# Mutations in a minibinder against a plant UBX domain

The target was a UBX domain-containing protein from flowering plants (Mesangiospermae), possibly represented here by a single domain.

Target sequence: MQKASVLIRFPTGERKERRFNSSTTITSLYDYVDSLDCLKAEKYSLVSNFPRVTYGPEKHSQTLEEAGLHPQASLFIEIEQ

The site spanned the target helix from Thr27 to Ser35 and the neighbouring strand around Arg18. The binder was a 75-residue minibinder.

Starting binder: GEERESYPVEVTVYLEDGRTAVYRRDDYSEEDREEAIRMALARYGRERGERADITVDGRDFYYNGIRVRSVIIRR

The predicted pose of the binder on its target:
Amino acid sequence: MQKASVLIRFPTGERKERRFNSSTTITSLYDYVDSLDCLKAEKYSLVSNFPRVTYGPEKHSQTLEEAGLHPQASLFIEIEQ
Amino acid sequence: GEERESYPVEVTVYLEDGRTAVYRRDDYSEEDREEAIRMALARYGRERGERADITVDGRDFYYNGIRVRSVIIRR
Repeated sequence: MQKASVLIRFPTGERKERRFNSSTTITSLYDYVDSLDCLKAEKYSLVSNFPRVTYGPEKHSQTLEEAGLHPQASLFIEIEQ
Repeated sequence: GEERESYPVEVTVYLEDGRTAVYRRDDYSEEDREEAIRMALARYGRERGERADITVDGRDFYYNGIRVRSVIIRR
């Protein structure tokens, strides 16, 4: 089972890292972030840099492997509006 | 000796008002039980366009003020 280590940077400066199966989907990343209850229902997107990619709803069914987010990825949270 | 392995499970959360959230998670271990329940309820709310307010009071989980009656996690 191939794994992906995903580092997520929160607007507070806090970082959280979690390992996922590379076959899981972008939706799973959002499920995880939502489960942490630290954004208080703020609307947000997960974003990577270099290249800059916003993982919006149209990308949610992509696997981490398809999105190039394996074996390691760094994402940050962008609060919308 | 046995390693702490993760494995796929189906998480079923029964709410006291009769609603049921079903969630498949591919990397479960027993140390992740609270996370799994929270992720299941979060996905349930998002799929229905509901804001999911998930709280824990002692051992009890609440979804938008409704107590979770039971949770079944099956491999």

All structures and binding effects described here were predicted by computation, not measured. Each mutant was made from, and compared with, the best design up to that point, called the baseline. Mutations always refer to the binder.

## The binder helix and adjoining loop

The Met39 to Ala mutant was predicted to bind far less avidly than the starting design. Met39, in the binder helix, had lain against target Asp31, Tyr32 and Ser35, whereas the mutant could not be placed reliably. Alanine was probably too short to cover this surface.

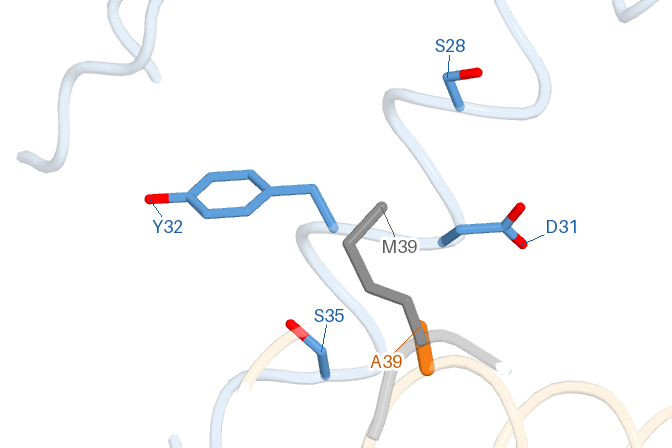
Met39 to Ala near target Asp31, Tyr32 and Ser35, with the old side chain gray, the new one orange and target residues blue. Dashes in these pictures mark polar contacts in a single prediction; some don't hold up in repeat predictions, and the text doesn't count them.

For Tyr14 to Arg with Ser29 to Tyr, the computed change in binding was an increase, and this mutant became the baseline. Strand position 14 made no lasting target contact in either form. In the loop, Tyr29 reached target Arg18 and Arg19, as serine had not, and hydrogen-bonded to the Arg19 backbone. Binder Arg4, Ser6 and Asp27 gained hydrogen bonds to target Arg19, Lys3 and Arg18, respectively, while binder Tyr23 left target Asp31. Neither mutation was tested alone.

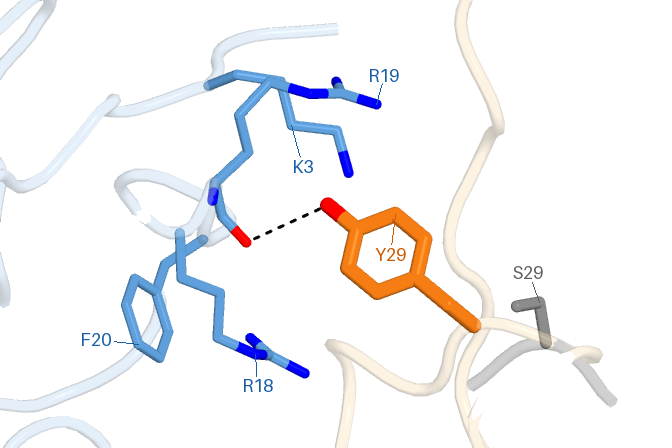
Ser29 to Tyr near target Lys3, Arg18, Arg19 and Phe20.

With Arg46 changed to Asn, modelled binding appeared diminished. This helix arginine had rested against target Tyr30 and Asp31 and formed salt bridges with Asp31 and Asp34. Asparagine hydrogen-bonded to both aspartates, but a short, neutral amide apparently replaced the long cation only in part.

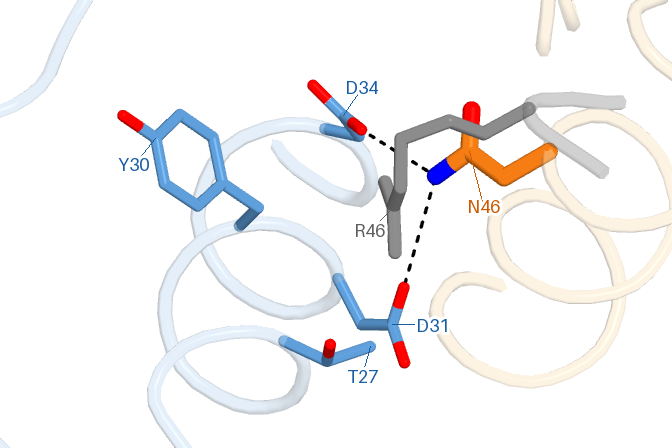
Arg46 to Asn near target Tyr30, Asp31 and Asp34.

Glu35 to Lys was expected to strongly disfavor complex formation. Glu35, in the helix, had lain along target Arg18 and formed a salt bridge with it. The lysine mutant had no dependable bound arrangement, consistent with repulsion between positive charges.

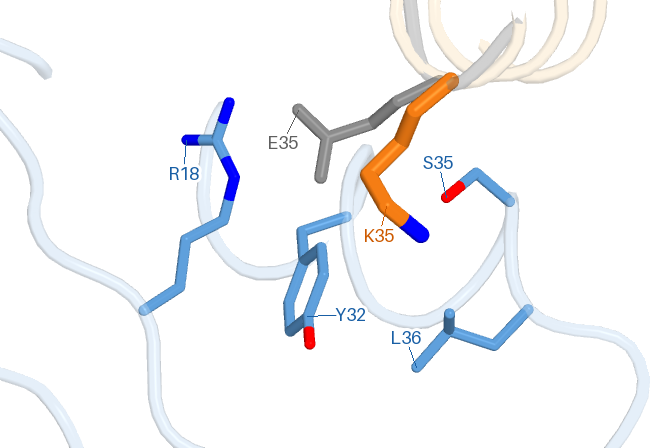
Glu35 to Lys near target Arg18 and Tyr32.

When Glu35 to Leu was tried, binding dropped sharply in the model. Leucine touched target Arg18 and Tyr32, and binder Asp32 took up a salt bridge with Arg18, while binder Arg4 lost its backbone hydrogen bond. Nonpolar contact seemed a poor substitute for a carboxylate here.

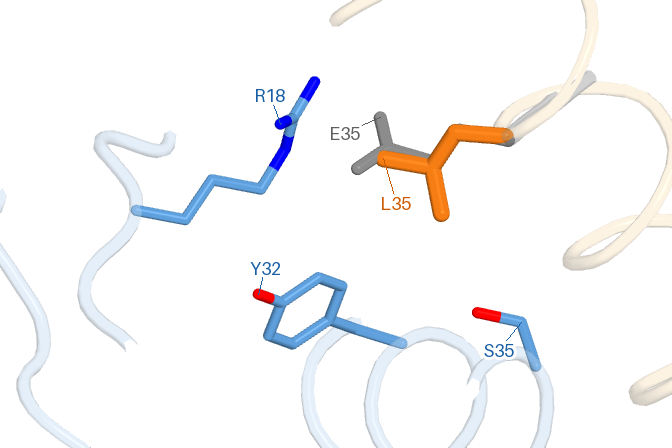
Glu35 to Leu near target Arg18, Tyr32 and Ser35.

## The acidic face of the target helix

The binder carrying Arg25 to Glu and Arg46 to Leu was predicted to grip the target much less tightly, and no reliable complex emerged. Strand residue Arg25 had sat near the like charge of target Arg18, which glutamate might have suited. Leucine at 46, however, could not pair with target Asp31 and Asp34, a plausible but unisolated cause.

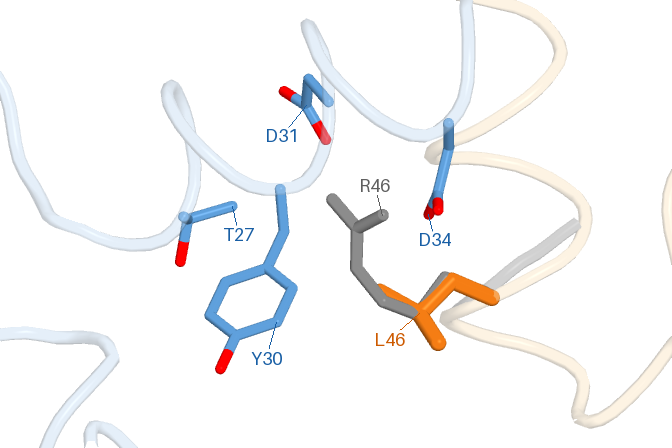
Arg46 to Leu, superimposed on the earlier design's pose, near target Tyr30, Asp31 and Asp34.

The mutant combining Glu5 to Tyr and Arg46 to Tyr was expected to bind far less avidly than the baseline. Loop position 5 lost its marginal contact with target Lys3. Tyr46 only grazed target His60, and the salt bridges to the aspartates were gone, again suggesting a need for positive charge.

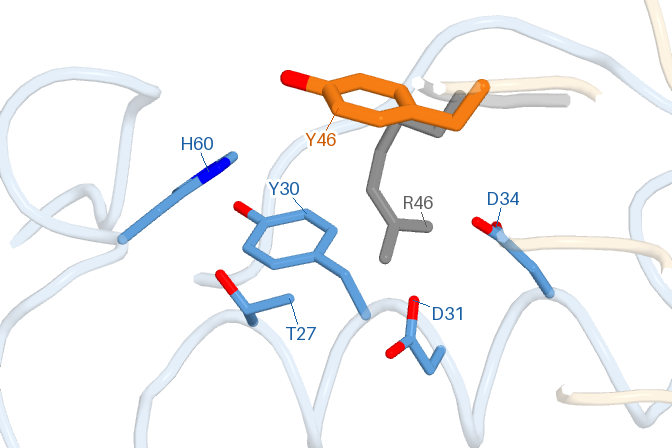
Arg46 to Tyr near target Asp31, Asp34 and His60.

For Arg43 to Asp, the computed change in binding was a large decrease. Arg43, in the helix, had formed a salt bridge while lying against target Asp31. The mutant's position on the target was uncertain, probably because acid now faced acid.

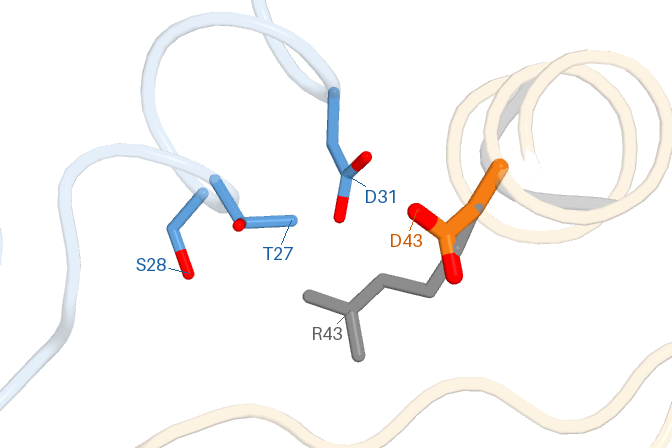
Arg43 to Asp, superimposed on the earlier design's pose, near target Thr27, Ser28 and Asp31.

In the presence of Asp26 to Ala and Arg46 to Tyr, predicted binding appeared greatly diminished, with no well-defined complex. Loop residue Asp26 had touched target Asn21 and hydrogen-bonded to it through the backbone, which alanine could in principle still do. Loss of the Arg46 salt bridges was the likelier cause, though the effects were not separated.

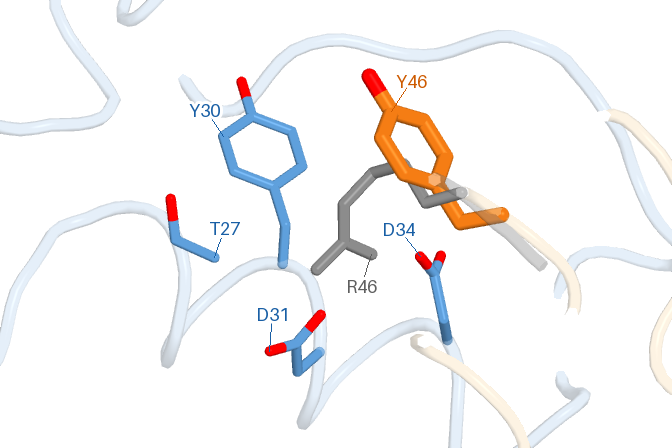
Arg46 to Tyr near target Tyr30, Asp31 and Asp34.

## Around the target strand and the end of its helix

Glu5 to Ala with Asp27 to Glu was predicted to disfavor complex formation. Ala5 no longer brushed target Lys3. Loop residue Asp27 had held target Arg18 by a salt bridge and a backbone hydrogen bond, whereas the longer glutamate paired with Lys3. Binder Arg4, Ser6 and Asp26 also lost hydrogen bonds, suggesting that the loops had shifted.

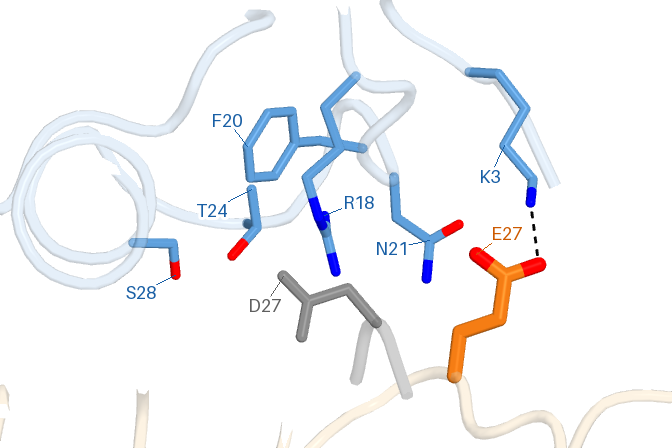
Asp27 to Glu near target Lys3, Arg18 and Asn21.

With Glu5 to Ala and Glu35 to Asp, modelled binding fell steeply. Position 5 again left target Lys3. Asp35 kept the salt bridge to target Arg18 but no longer lay along it, and binder Arg4 and Asp27 lost backbone hydrogen bonds. New contacts from binder Ala42 and Arg51 did not compensate. Glutamate's reach may therefore have mattered as well as its charge.

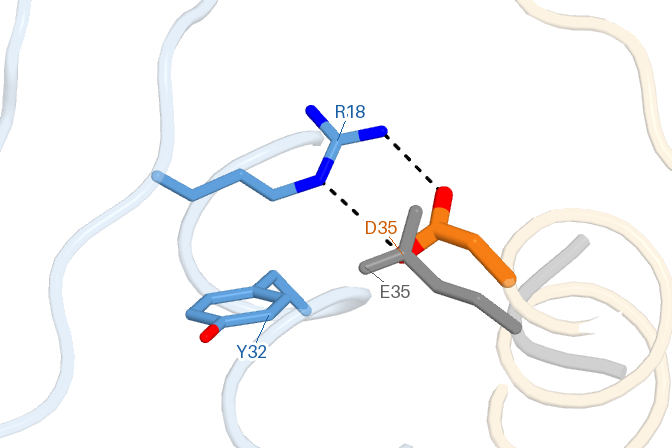
Glu35 to Asp near target Arg18 and Tyr32.

The form bearing Asp27 to Gln and Glu35 to Asp was computed to hold the target far less tightly and gave no trustworthy complex. Both original residues had formed salt bridges with target Arg18. Neutralizing one and shortening the other presumably undermined that pairing.

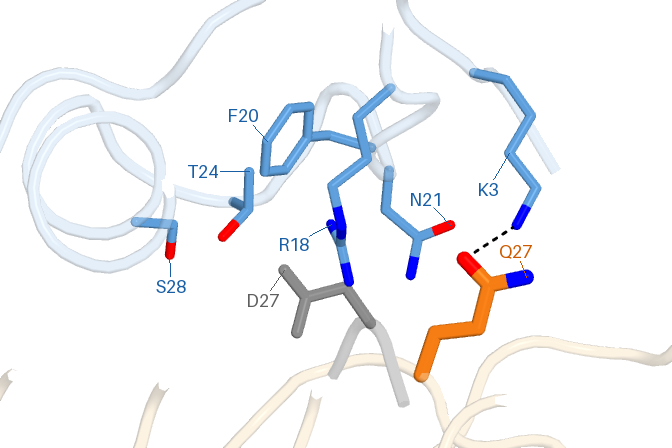
Asp27 to Gln near target Lys3, Arg18 and Asn21.

The mutant with Arg4 to His and Arg38 to Phe was predicted to bind much less avidly, and its placement was unresolved. Loop residue Arg4 had made a backbone hydrogen bond to target Arg19, and helix residue Arg38 had leaned on target Ser35. These modest contacts did not readily explain so large a loss.

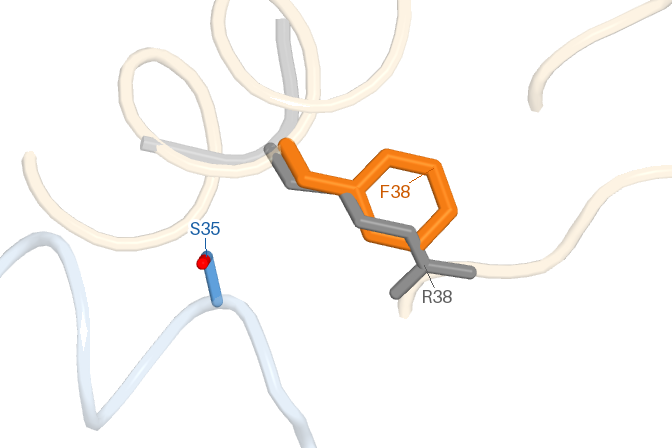
Arg38 to Phe near target Ser35.

For Asp27 to Asn with Ala42 to Tyr, the computed effect was a large decrease in binding, without a credible bound structure. Asparagine removed a charge that had paired with target Arg18. Tyrosine may have crowded the helix where Ala42 had fitted against target Asp34. Either could have been responsible.

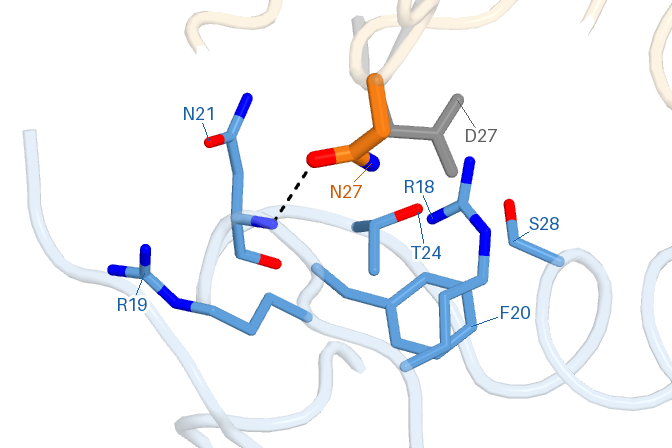
Asp27 to Asn near target Arg18, Phe20 and Asn21.

In the presence of Tyr29 to His, predicted binding appeared essentially unaffected, and tyrosine was retained. Histidine kept none of tyrosine's steady contacts with target Arg18 and Arg19, and binder Arg4 and Asp27 lost backbone hydrogen bonds. Binder Tyr23 returned to target Asp31, perhaps in compensation. The Tyr29 contacts thus seemed dispensable.

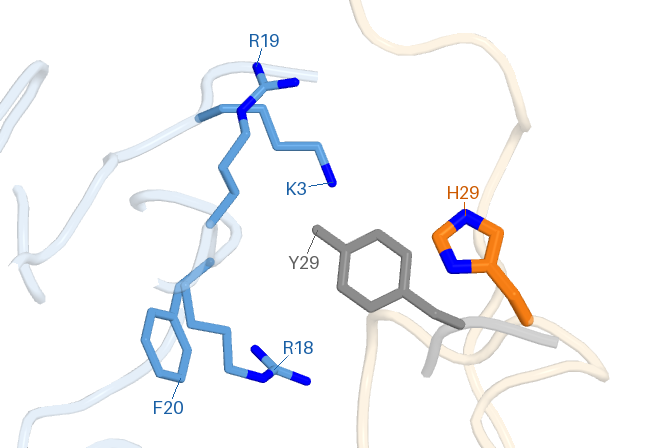
Tyr29 to His near target Arg18, Arg19 and Phe20.

## The second binder strand and the helix beside it

Arg24 to Glu was predicted to favor complex formation and was carried into the baseline. Neither side chain at this strand position made steady contact with the target, so contacts did not explain the gain. An indirect effect on the binder's fold or charge was possible.

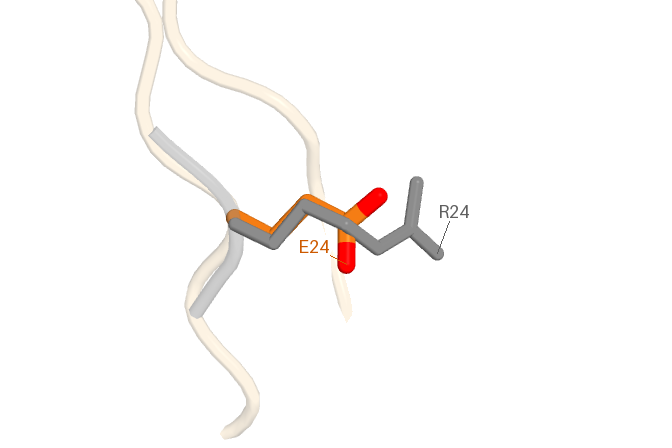
Arg24 to Glu, with no target residue close enough to be shown.

When Arg25 to Ala and Gly45 to Ala were tried together, modelled binding rose, and both joined the baseline. Arg25, by then paired with target Asp31, gave up that salt bridge, and binder Tyr23 touched and hydrogen-bonded to Asp31 instead. Binder Asp27 switched its salt bridge from target Arg18 to Lys3, while binder Asp26 and Arg46 lost hydrogen bonds. Position 45 stayed out of contact, although alanine may have stabilized the helix. Neither mutation could be credited alone.

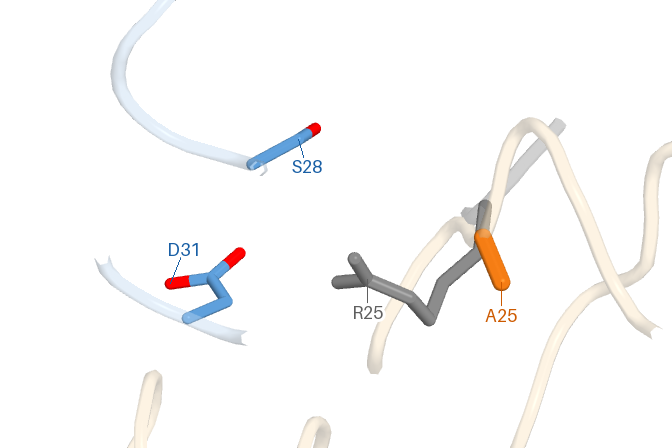
Arg25 to Ala near target Ser28 and Asp31.

The Tyr23 to Trp, Arg38 to His form was expected to grip the target far less tightly. Trp23 kept a hydrogen bond to target Asp31 but lacked tyrosine's close fit against it. His38 still met target Ser35, binder Arg43 left target Thr27, and a few contacts formed elsewhere. These small shifts did not clearly account for the size of the drop.

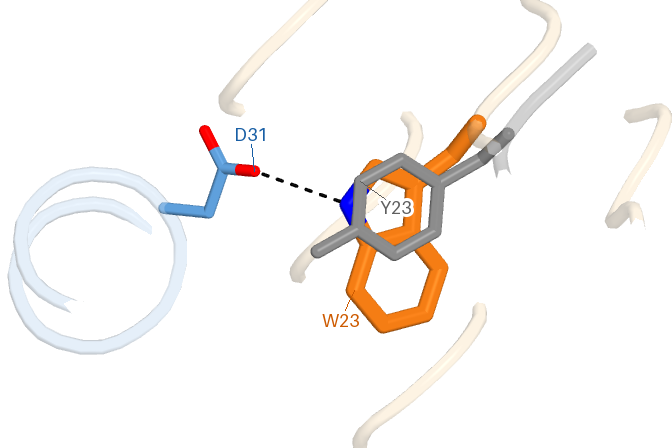
Tyr23 to Trp near target Asp31.

The mutant pairing Arg4 to Tyr with Arg43 to Asn was predicted to bind far less avidly than the baseline. Tyr4 lost the backbone hydrogen bond to target Arg19. Asn43 touched and hydrogen-bonded to target Asp31, but lacked arginine's salt bridge and its reach to target Thr27. Despite new hydrogen bonds elsewhere, the result agreed with a preference for positive charge at 43, though Tyr4 may have contributed.

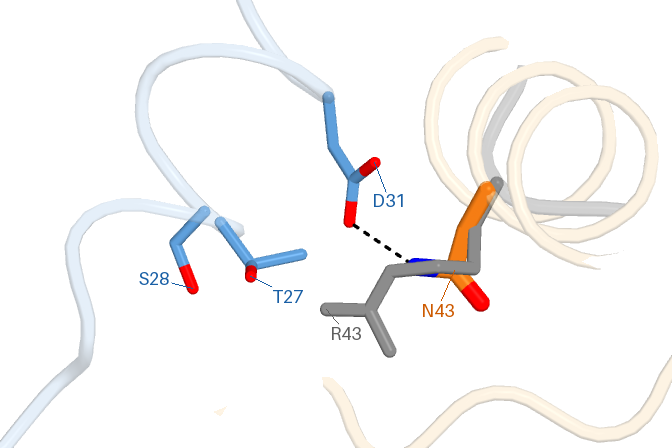
Arg43 to Asn near target Thr27, Ser28 and Asp31.

## The interface as a whole

The best design carried Tyr14 to Arg, Arg24 to Glu, Arg25 to Ala, Ser29 to Tyr and Gly45 to Ala. It was predicted to bind far better than the starting design, through a confidently modelled interface.

Final binder: GEERESYPVEVTVRLEDGRTAVYEADDYYEEDREEAIRMALARYARERGERADITVDGRDFYYNGIRVRSVIIRR

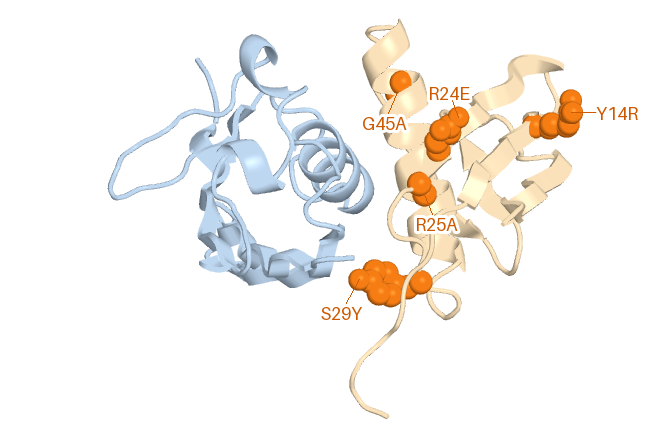
The final complex, with the target pale blue, the binder pale orange and side chains that differ from the start as orange spheres.

The predictions favored a binder helix that matched the target's charges: arginines at 43 and 46 facing target Asp31 and Asp34, and glutamate at 35 facing target Arg18. Between them, a long nonpolar side chain, Met39, covered target Asp31, Tyr32 and Ser35. On evidence from paired mutations only, they also favored keeping binder Asp27 near target Lys3 and Arg18, Tyr23 against target Asp31, a small residue at 42, and arginines at 4 and 38. Position 29 accepted tyrosine or histidine, and position 24 did better with glutamate than arginine. The predictions argued most clearly against reversing the charge at 35 or 43, neutralizing 35 or 46, and truncating Met39.